Reading an antibody interface with Dyella rubredoxin

The starting design is an antibody Fv set against rubredoxin from Dyella, a small protein of a family that holds iron with cysteines. Nothing here has been made or assayed, so all structures and binding effects are computed.

Target: MTPACADGVLCTCCGRLYEASKGCPSIGIPAGTPWEDIPMNWRCPDCGAGRSSFESVEVIYQKAYCVLAEF

Starting design: VH: QVHLVQSGSELKKPGASVKVSCKASGYLLEDSIMKWVRQAPGQGLEWMGWIFIKYAIPAYAQGFTGRFVFSLDTSVDTAFLEISSLKTEDTGIYYCATLAEVEPPGSPGKYEKVEVWGRGTLVTVSS VL: QSVLTQPPSASGTPGQSVNISCSGSSSNIGSKPVYWYQQLPGTAPKLLIYRDNERPSGVPDRFSGSKSDTSASLAISGLRSEDEADYYCATTDSSDYGWLFGGGTKLTVL

The two are predicted to dock like this:
Amino acid sequence: MTPACADGVLCTCCGRLYEASKGCPSIGIPAGTPWEDIPMNWRCPDCGAGRSSFESVEVIYQKAYCVLAEF
Amino acid sequence: QVHLVQSGSELKKPGASVKVSCKASGYLLEDSIMKWVRQAPGQGLEWMGWIFIKYAIPAYAQGFTGRFVFSLDTSVDTAFLEISSLKTEDTGIYYCATLAEVEPPGSPGKYEKVEVWGRGTLVTVSS
Amino acid sequence: QSVLTQPPSASGTPGQSVNISCSGSSSNIGSKPVYWYQQLPGTAPKLLIYRDNERPSGVPDRFSGSKSDTSASLAISGLRSEDEADYYCATTDSSDYGWLFGGGTKLTVL
């Protein structure tokens, strides 16, 4: 199902999803931590990509299905 | 021990369509992308794009935004690549790849994420 | 326009070492993880190195990766005839959501 206004961010290198509601407790990021609060040196636990490789699921969805249908 | 099983070779004429399947023998990881890679005969690997498995959201590399469609049927853990209006330059081997959870030997109950590849599907387009 | 540049060929003799280079830019190799793939003739690519210098289980330690600035290198020591294959570097680029592959290097073991 398509997420409406989801706050998830996707690792565009491997597909690991970061959701604030889940955090990443195994490496010290508690549940409830907003993406903007993640340390700058944090890396994807699956592939090691930095924050710059992550992109909002909403942005990716809009590119795939809405194709610049911005208001 | 997840394997990606791809559909068999295809021989097509220009203008036809083809749909390649890529089935996981176990299950597809939702927090992963299915990558698609093309290799023309005697050439290198060419990135085509991916589909994010959890929400079936595709992203296409430049040059692959028109005639190429990625899709999923998660009820049977299968990804699809459809190519319409085939051209002779579409001839090549098409690979799917994704992260899979595997249980390493000697470490029962401890799973690792490992990139697995299908063996490829040869699509030949000739008049 | 992102390009990863590899030499088209490399060669070495059994027991010696070879390095395969991969040149990119600050928007890819300089800021993103680098991957290396081995493709034996007639087979699918196999991941050899990920995260610049890490090996998956089962990859011998004679394969090693490194990077500096905007270039990456795959080193293969103790060359064996079974290392004769095509080798590709890969990374991502922030501008395109996609992966970049180098053009590939055909390694011949003489």
């Amino acid at each position: 199902m398509t997420p409406a206004c989801a706050d998830g961010v996707l690792c565009t290198c491997c597909g690991r999803l970061y959701e604030a509601s889940k955090g990443c407790p195994s490496i010290g990021i508690p549940a409830g931590t907003p993406w903007e609060d993640i340390p700058m040196n944090w890396r994807c636990p699956d592939c090691g990509a930095g924050r710059s490789s992550f992109e909002s699921v909403e942005v990716i969805y809009q590119k795939a299905y809405c194709v610049l249908a911005e208001f | 021990q997840v394997h990606l099983v791809q559909s068999g070779s295809e021989l097509k004429k220009p203008g036809a369509s083809v749909k390649v399947s890529c089935k996981a023998s176990g299950y597809l990881l939702e927090d992963s992308i299915m990558k698609w890679v093309r290799q023309a005969p005697g050439q290198g690997l060419e990135w085509m794009g991916w589909i994010f498995i959890k929400y079936a959201i595709p992203a296409y590399a430049q040059g692959f935004t028109g005639r190429f469609v990625f899709s999923l049927d998660t009820s049977v853990d299968t990804a699809f690549l459809e190519i319409s209006s085939l051209k002779t330059e579409d001839t090549g081997i098409y690979y799917c790849a994704t992260l899979a959870e595997v249980e390493p030997p000697g470490s029962p109950g401890k799973y690792e994420k490992v990139e697995v590849w299908g063996r490829g599907t040869l699509v030949t387009v000739s008049s | 326009q992102s390009v990863l540049t590899q030499p088209p060929s490399a060669s070495g003799t059994p027991g010696q070492s070879v390095n395969i280079s991969c040149s990119g830019s600050s928007s890819n190799i300089g800021s993103k993880p680098v991957y290396w793939y081995q493709q034996l003739p007639g087979t699918a690519p196999k991941l050899l190195i990920y995260r610049d210098n890490e090996r998956p289980s089962g990859v011998p330690d004679r394969f090693s990766g490194s990077k500096s600035d905007t270039s990456a290198s795959l080193a293969i020591s103790g060359l064996r005839s079974e290392d004769e294959a095509d080798y590709y570097c890969a990374t991502t680029d922030s501008s395109d959501y996609g992966w970049l592959f180098g053009g590939g290097t055909k390694l011949t073991v003489l």

Binder residues are marked HC (heavy chain) or LC (light chain), unmarked residues are the target's, and numbering runs sequentially along each chain.

CDR-H1 lies along Cys14 and Gly15. CDR-H2 covers a hydrophobic surface that includes Leu10, Leu17, Val57, Ile60, Tyr61 and Tyr65, while CDR-H3 reaches Asp46. The light chain meets Cys13, the Cys47 to Ala49 loop, Ser52, Ser53 and Glu55. Each candidate is built on and compared with the working design, the best so far.

Q: HC Ser32, in CDR-H1, hydrogen-bonds to the backbones of Cys14 and Gly15. What does HC Ser32Tyr do?

A: It is computed to be unfavorable. Tyrosine reaches Gly15, Arg16 and Asp46, hydrogen-bonding to the last, but the original bonds disappear, as does the backbone bond from HC Ile33 to Cys14. The ring probably disturbs the close fit between the loops.

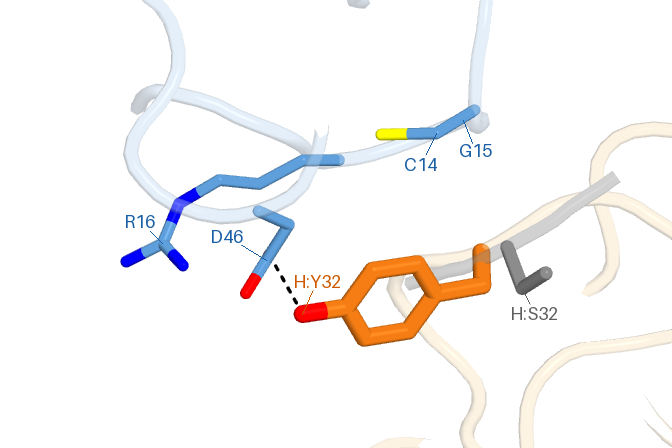
HC Ser32Tyr near Cys14, Gly15, Arg16 and Asp46, with the old side chain gray, the new one orange and target residues blue. In every panel, a dashed line is a polar contact in that particular model; some don't hold up in repeat predictions, and the text doesn't count them.

Q: HC Ile33 rests on Cys14 and Gly15, HC Tyr55 on Val57, and LC Arg51 on Cys47 and Gly48, while HC Leu99 grazes Cys14. How does HC Ile33Glu + HC Tyr55Asn + HC Leu99Val + LC Arg51Ile fare?

A: It underperforms badly in silico, yielding no reliable pose. Burying glutamate against the cysteine loop could be costly, but the mutations cannot be separated.

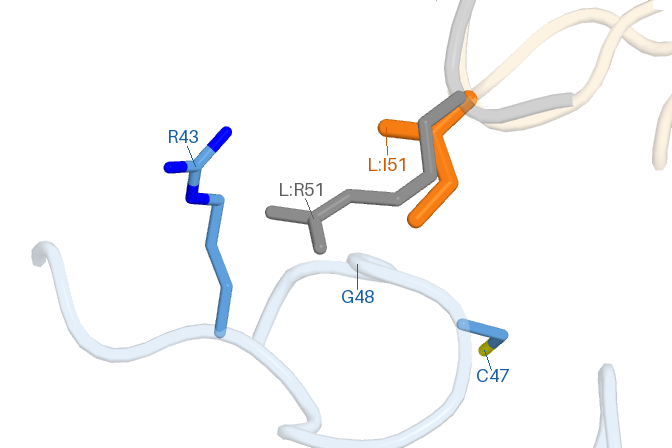
LC Arg51Ile, overlaid on the working design's pose, near Arg43, Cys47 and Gly48.

Q: HC Lys113, in CDR-H3, forms a salt bridge with Asp46 but also lies near the positive Arg16. What follows from HC Lys113Glu?

A: Binding is predicted to diminish sharply, and the complex cannot be placed with confidence. Facing Asp46 with another negative charge presumably outweighs any attraction to Arg16.

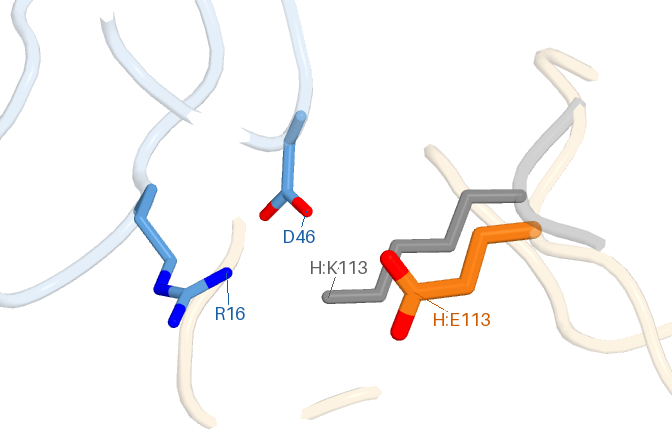
HC Lys113Glu with Arg16 and Asp46.

Q: What about HC Ser32Leu, at the serine bonded to Cys14 and Gly15?

A: This candidate is predicted to be deleterious. Leucine only brushes those residues, and the hydrogen bonds are gone. Together with the tyrosine result, this suggests a need for a small polar side chain.

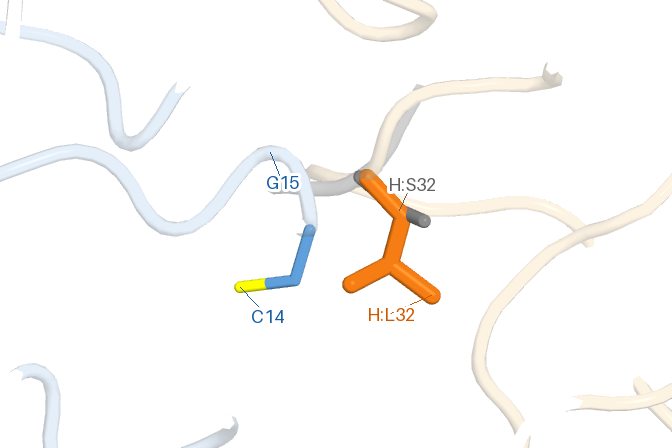
HC Ser32Leu beside Cys14 and Gly15.

Q: HC Tyr55, in CDR-H2, leans on Val57. How does HC Tyr55Arg compare?

A: It is predicted to be neutral and is not kept. Arginine trades the Val57 contact for a salt bridge to Asp7, apparently an even exchange.

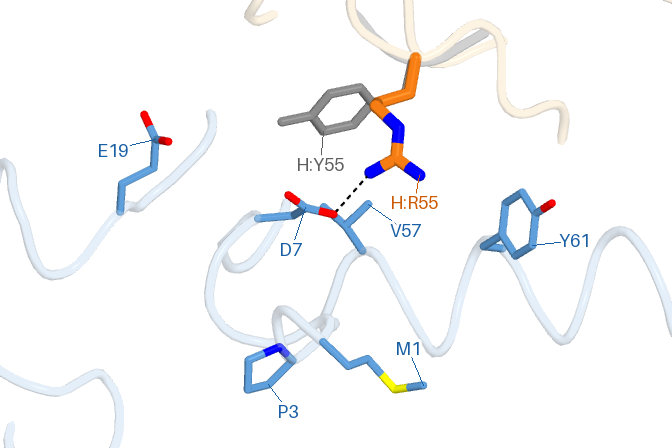
HC Tyr55Arg with Asp7, Glu19, Val57 and Tyr61.

Q: HC Ser32 bonds to Cys14 and Gly15, LC Trp99 lies against Cys13, and HC Lys35 and LC Ser94 skim Cys13 and Ser52, respectively. What comes of HC Ser32Gly + HC Lys35Gly + LC Ser94Gly + LC Trp99Asp?

A: The set is computed to be strongly unfavorable, with no dependable binding mode. The glycines may loosen the loops, and aspartate puts charge beside Cys13, but no single cause is isolated.

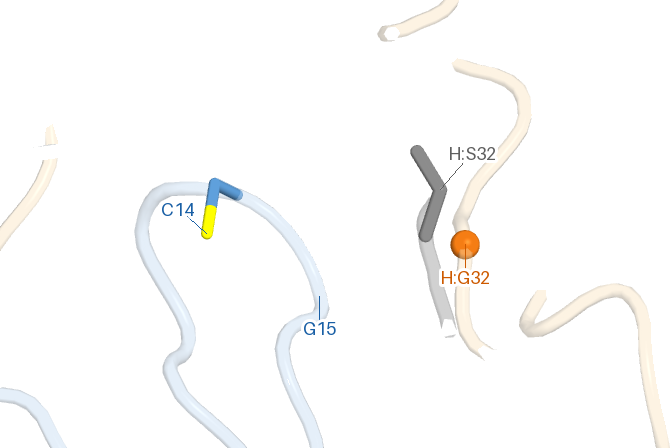
HC Ser32Gly, superimposed on the working design's pose, with Cys14 and Gly15.

Q: LC Tyr97, in CDR-L3, lies against Glu55 and Lys63. What happens when LC Tyr97Phe removes its hydroxyl?

A: Performance in silico is about level, so tyrosine stays. Phenylalanine keeps those contacts and also touches Thr12 and Ile60. The hydroxyl seems dispensable here.

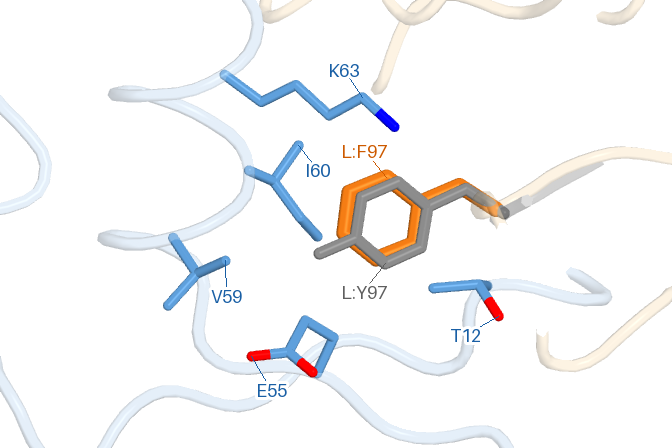
LC Tyr97Phe among Thr12, Glu55, Ile60 and Lys63.

Q: LC Trp99, also in CDR-L3, covers Cys13. What is the effect of LC Trp99Ser?

A: Predicted binding hardly changes, and the mutation is set aside. Serine makes no lasting target contact, and LC Lys32 loses its bond to the Ser52 backbone. Despite its size, the tryptophan appears to contribute little.

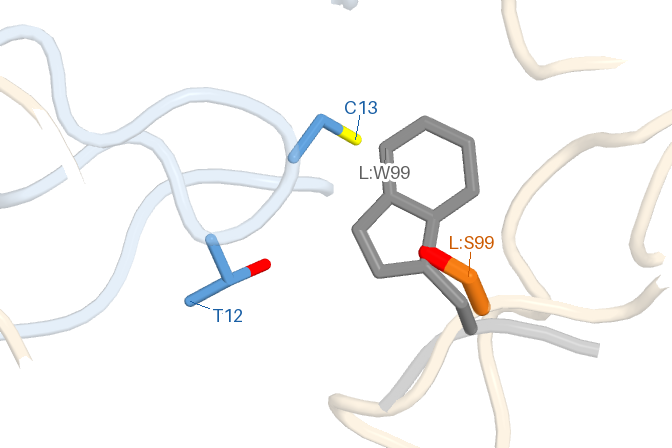
LC Trp99Ser near Thr12 and Cys13.

Q: HC Lys54 pairs with Glu19 near Lys22, HC Tyr55 meets Val57, LC Ser94 grazes Ser52, and LC Trp99 covers Cys13. How does HC Lys54Glu + HC Tyr55Phe + LC Ser94Pro + LC Trp99Met perform?

A: It is predicted to be highly deleterious, and no trustworthy pose emerges. Repulsion from Glu19 or a proline-distorted CDR-L3 could be responsible, though neither is tested alone.

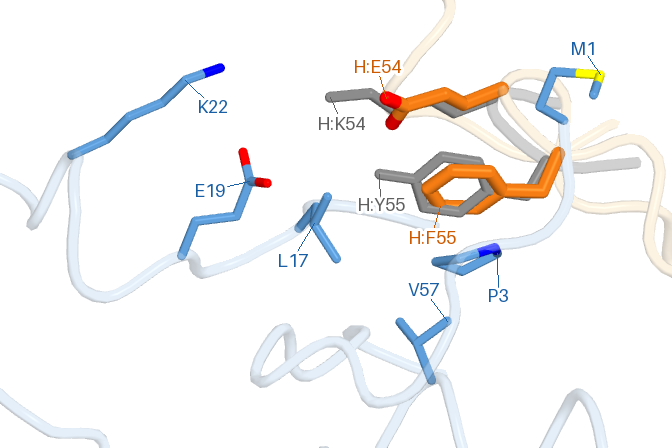
HC Tyr55Phe and HC Lys54Glu, placed on the working design's pose, near Glu19, Lys22 and Val57.

Q: HC Pro58, in CDR-H2, sits against the helical Ala64 and Tyr65. What does HC Pro58Ala change?

A: The candidate underperforms by a wide margin in silico, and its pose is uncertain. Proline likely both fixes the loop's shape and fits the helix surface.

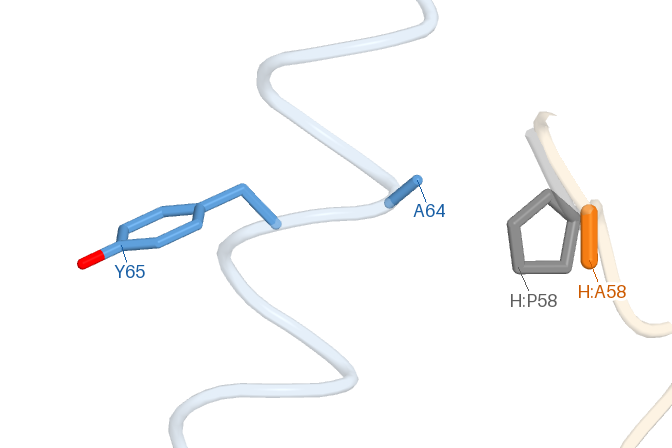
HC Pro58Ala with Ala64 and Tyr65.

Q: LC Lys32, in CDR-L1, hydrogen-bonds to Ser52 and Ser53. Where does LC Lys32Asn lead?

A: It is predicted to boost binding and becomes the working design. Asparagine retains only the Ser53 bond, but LC Ser31 now bonds through its backbone to Arg43, and LC Pro33 gains Cys47 and Gly48. The shorter side chain may let the loop settle closer, despite lost contacts from HC Ile33 to Gly15 and LC Arg51 to Gly48.

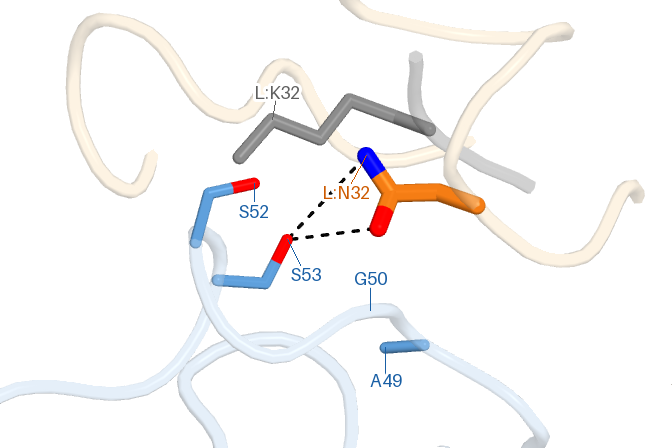
LC Lys32Asn near Ala49, Gly50, Ser52 and Ser53.

Q: HC Lys54 now just brushes Leu17 and Glu19, and HC Leu99 grazes Cys14. LC Asn32 bonds to Ser53, while LC Arg51 bonds to the Pro45 and Asp46 backbones and touches Cys47. What of HC Lys54Met + HC Leu99Ile + LC Asn32Gln + LC Arg51Tyr?

A: The combination is computed to be unfavorable. Glutamine bonds to both serines, but tyrosine merely rests on Gly48, isoleucine loses steady contact, and methionine only skims Leu17. Losing arginine's backbone bonds is one possible cause.

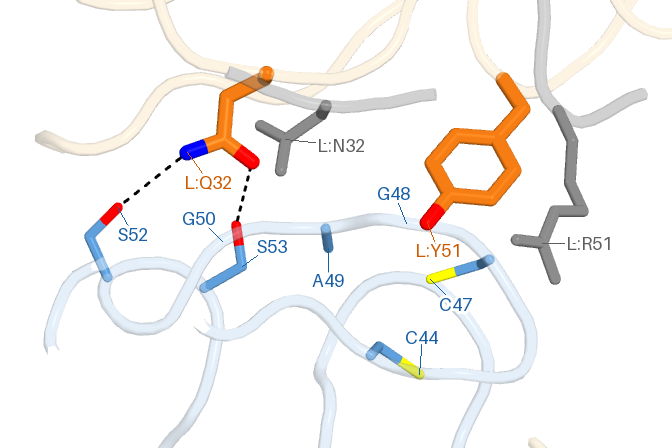
LC Arg51Tyr and LC Asn32Gln with Cys47, Gly48, Ser52 and Ser53.

Q: LC Asp93, in CDR-L3, has no persistent target contact. What does LC Asp93Tyr do?

A: The computed effect is neutral, so aspartate remains. Tyrosine does not engage the target either, which probably explains the result, although the LC Ser31 bond to Arg43 lapses.

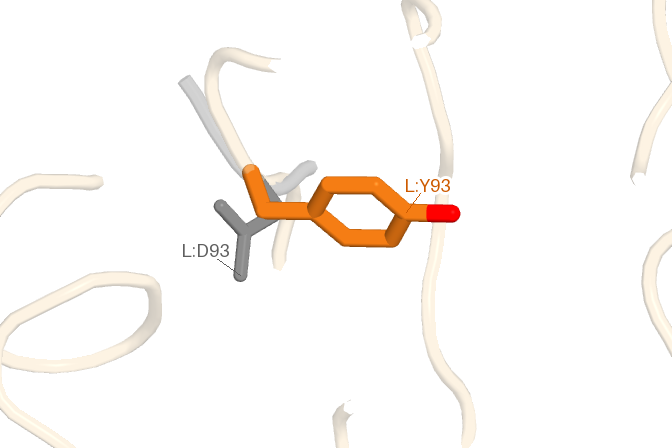
LC Asp93Tyr, with no target residue near enough to draw.

Q: HC Phe52 covers Leu10 and Leu17, the HC Ala56 backbone bonds to Tyr65, and LC Tyr35 touches Cys13. LC Tyr97 now meets Thr12 and bonds to Glu55 and Lys63. How does HC Phe52Trp + HC Ala56Leu + LC Tyr35Phe + LC Tyr97His fare?

A: It underperforms in silico. Tryptophan adds Val57 and phenylalanine keeps Cys13, but leucine forfeits the Tyr65 bond and histidine touches only Glu55. The lost hydrogen bonds may outweigh the added packing.

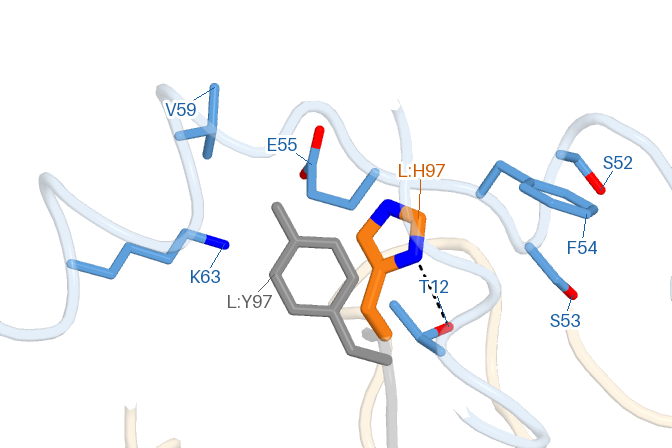
LC Tyr97His near Thr12, Ser53, Glu55 and Lys63.

Q: HC Ile33, in CDR-H1, currently rests on Cys14. What follows from swapping in its isomer, HC Ile33Leu?

A: This is predicted to be beneficial and is carried forward. Leucine covers both Cys14 and Gly15, and HC Lys35 gains a bond to the Cys13 backbone. Branching farther from the main chain probably suits the contour of this loop.

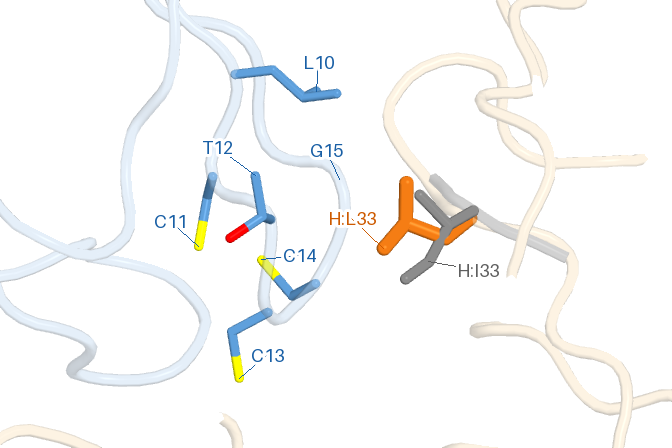
HC Ile33Leu against the stretch from Leu10 to Gly15.

Q: HC Pro58 still sits on Ala64 and Tyr65. How does HC Pro58Ile compare?

A: It is predicted to diminish binding greatly. Isoleucine only grazes Ile60 and Ala64, HC Phe52 shifts from Leu17 to Gly15, and bonds to the Cys13 backbone disappear. With both alanine and isoleucine faring poorly, proline's ring seems to matter more than hydrophobic bulk.

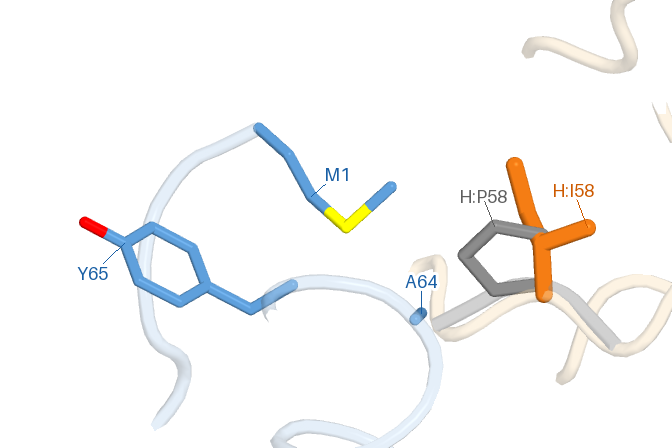
HC Pro58Ile beside Ala64 and Tyr65.

Q: HC Leu99 skims Cys14, LC Tyr97 touches Glu55 and bonds to Lys63, and neither HC Tyr111 nor LC Gly98 holds a target contact. What comes of HC Leu99Phe + HC Tyr111Lys + LC Tyr97His + LC Gly98Ser?

A: It outperforms the working design in silico, and all four mutations are kept. Phenylalanine settles on Cys14, while histidine bonds to Thr12 and touches Ser53 and Glu55. Lysine and serine make no steady contact, and bonds to the Cys13 and Pro45 backbones are lost. Closer packing may explain the gain, but credit belongs to the set, especially as the same histidine appeared in an unfavorable candidate.

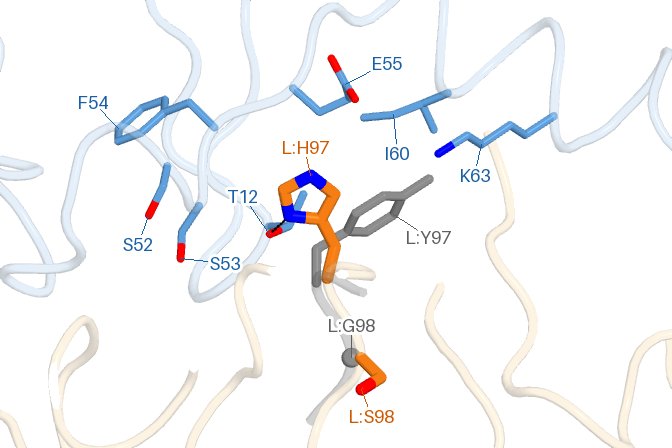
LC Tyr97His and LC Gly98Ser near Thr12, Ser53, Glu55 and Lys63.

Q: HC Leu33 now spans Thr12, Cys14 and Gly15. What does HC Leu33Val do?

A: It is computed to be very unfavorable. Valine retains only Gly15. HC Trp50 loses Leu10 and Ile60, and HC Phe52 loses Leu17, even as HC Asp31 gains a salt bridge to Arg16. Valine, branched like isoleucine but shorter, probably underfills the site and lets the heavy chain shift.

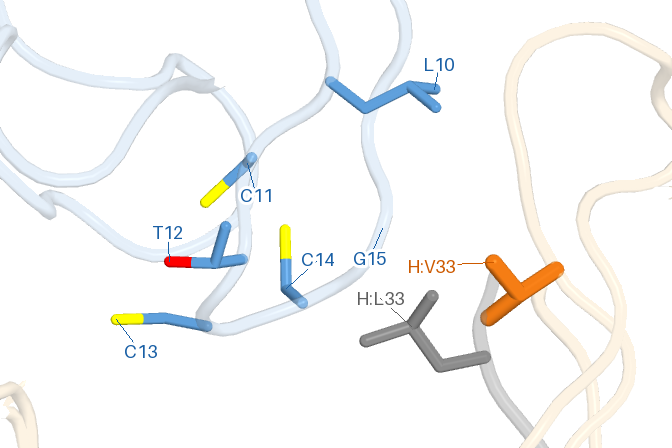
HC Leu33Val with Leu10, Thr12, Cys14 and Gly15.

The best design overall carries HC Ile33Leu + HC Leu99Phe + HC Tyr111Lys + LC Lys32Asn + LC Tyr97His + LC Gly98Ser. It far outperforms the start in silico, and its interface is modelled with confidence.

Final design: VH: QVHLVQSGSELKKPGASVKVSCKASGYLLEDSLMKWVRQAPGQGLEWMGWIFIKYAIPAYAQGFTGRFVFSLDTSVDTAFLEISSLKTEDTGIYYCATFAEVEPPGSPGKKEKVEVWGRGTLVTVSS VL: QSVLTQPPSASGTPGQSVNISCSGSSSNIGSNPVYWYQQLPGTAPKLLIYRDNERPSGVPDRFSGSKSDTSASLAISGLRSEDEADYYCATTDSSDHSWLFGGGTKLTVL

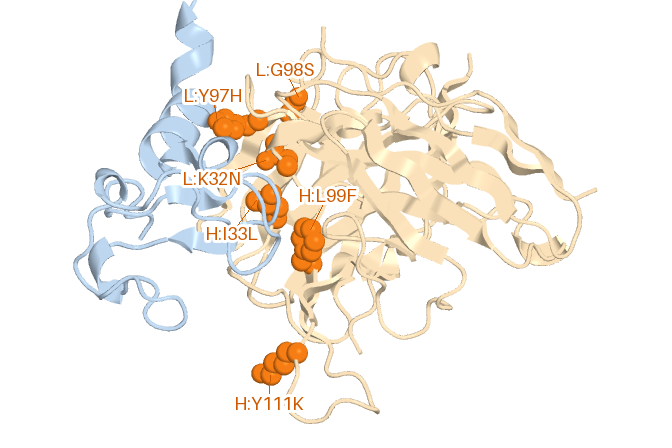
The whole final complex, with the target pale blue, the binder pale orange and side chains that differ from the start as orange spheres.

The predictions favor close, nonpolar cover of the Thr12 to Gly15 loop, with HC Leu33 rather than isoleucine or valine, and the small HC Ser32 beside it. On the neighboring hydrophobic surface, HC Trp50, HC Phe52 and HC Ile57 supply packing, and the rigid HC Pro58 suits Ala64 and Tyr65. At the polar edge, they favor the positive HC Lys113 opposite Asp46 and the short LC Asn32 at Ser53. HC Phe99 and LC His97 are supported only as part of a group.

HC Tyr55, LC Asp93 and LC Trp99 each tolerate a very different side chain, without predicted gain. The changes to avoid are bulk at HC position 32, shortening HC Leu33, replacing HC Pro58, and putting negative charge against Asp46.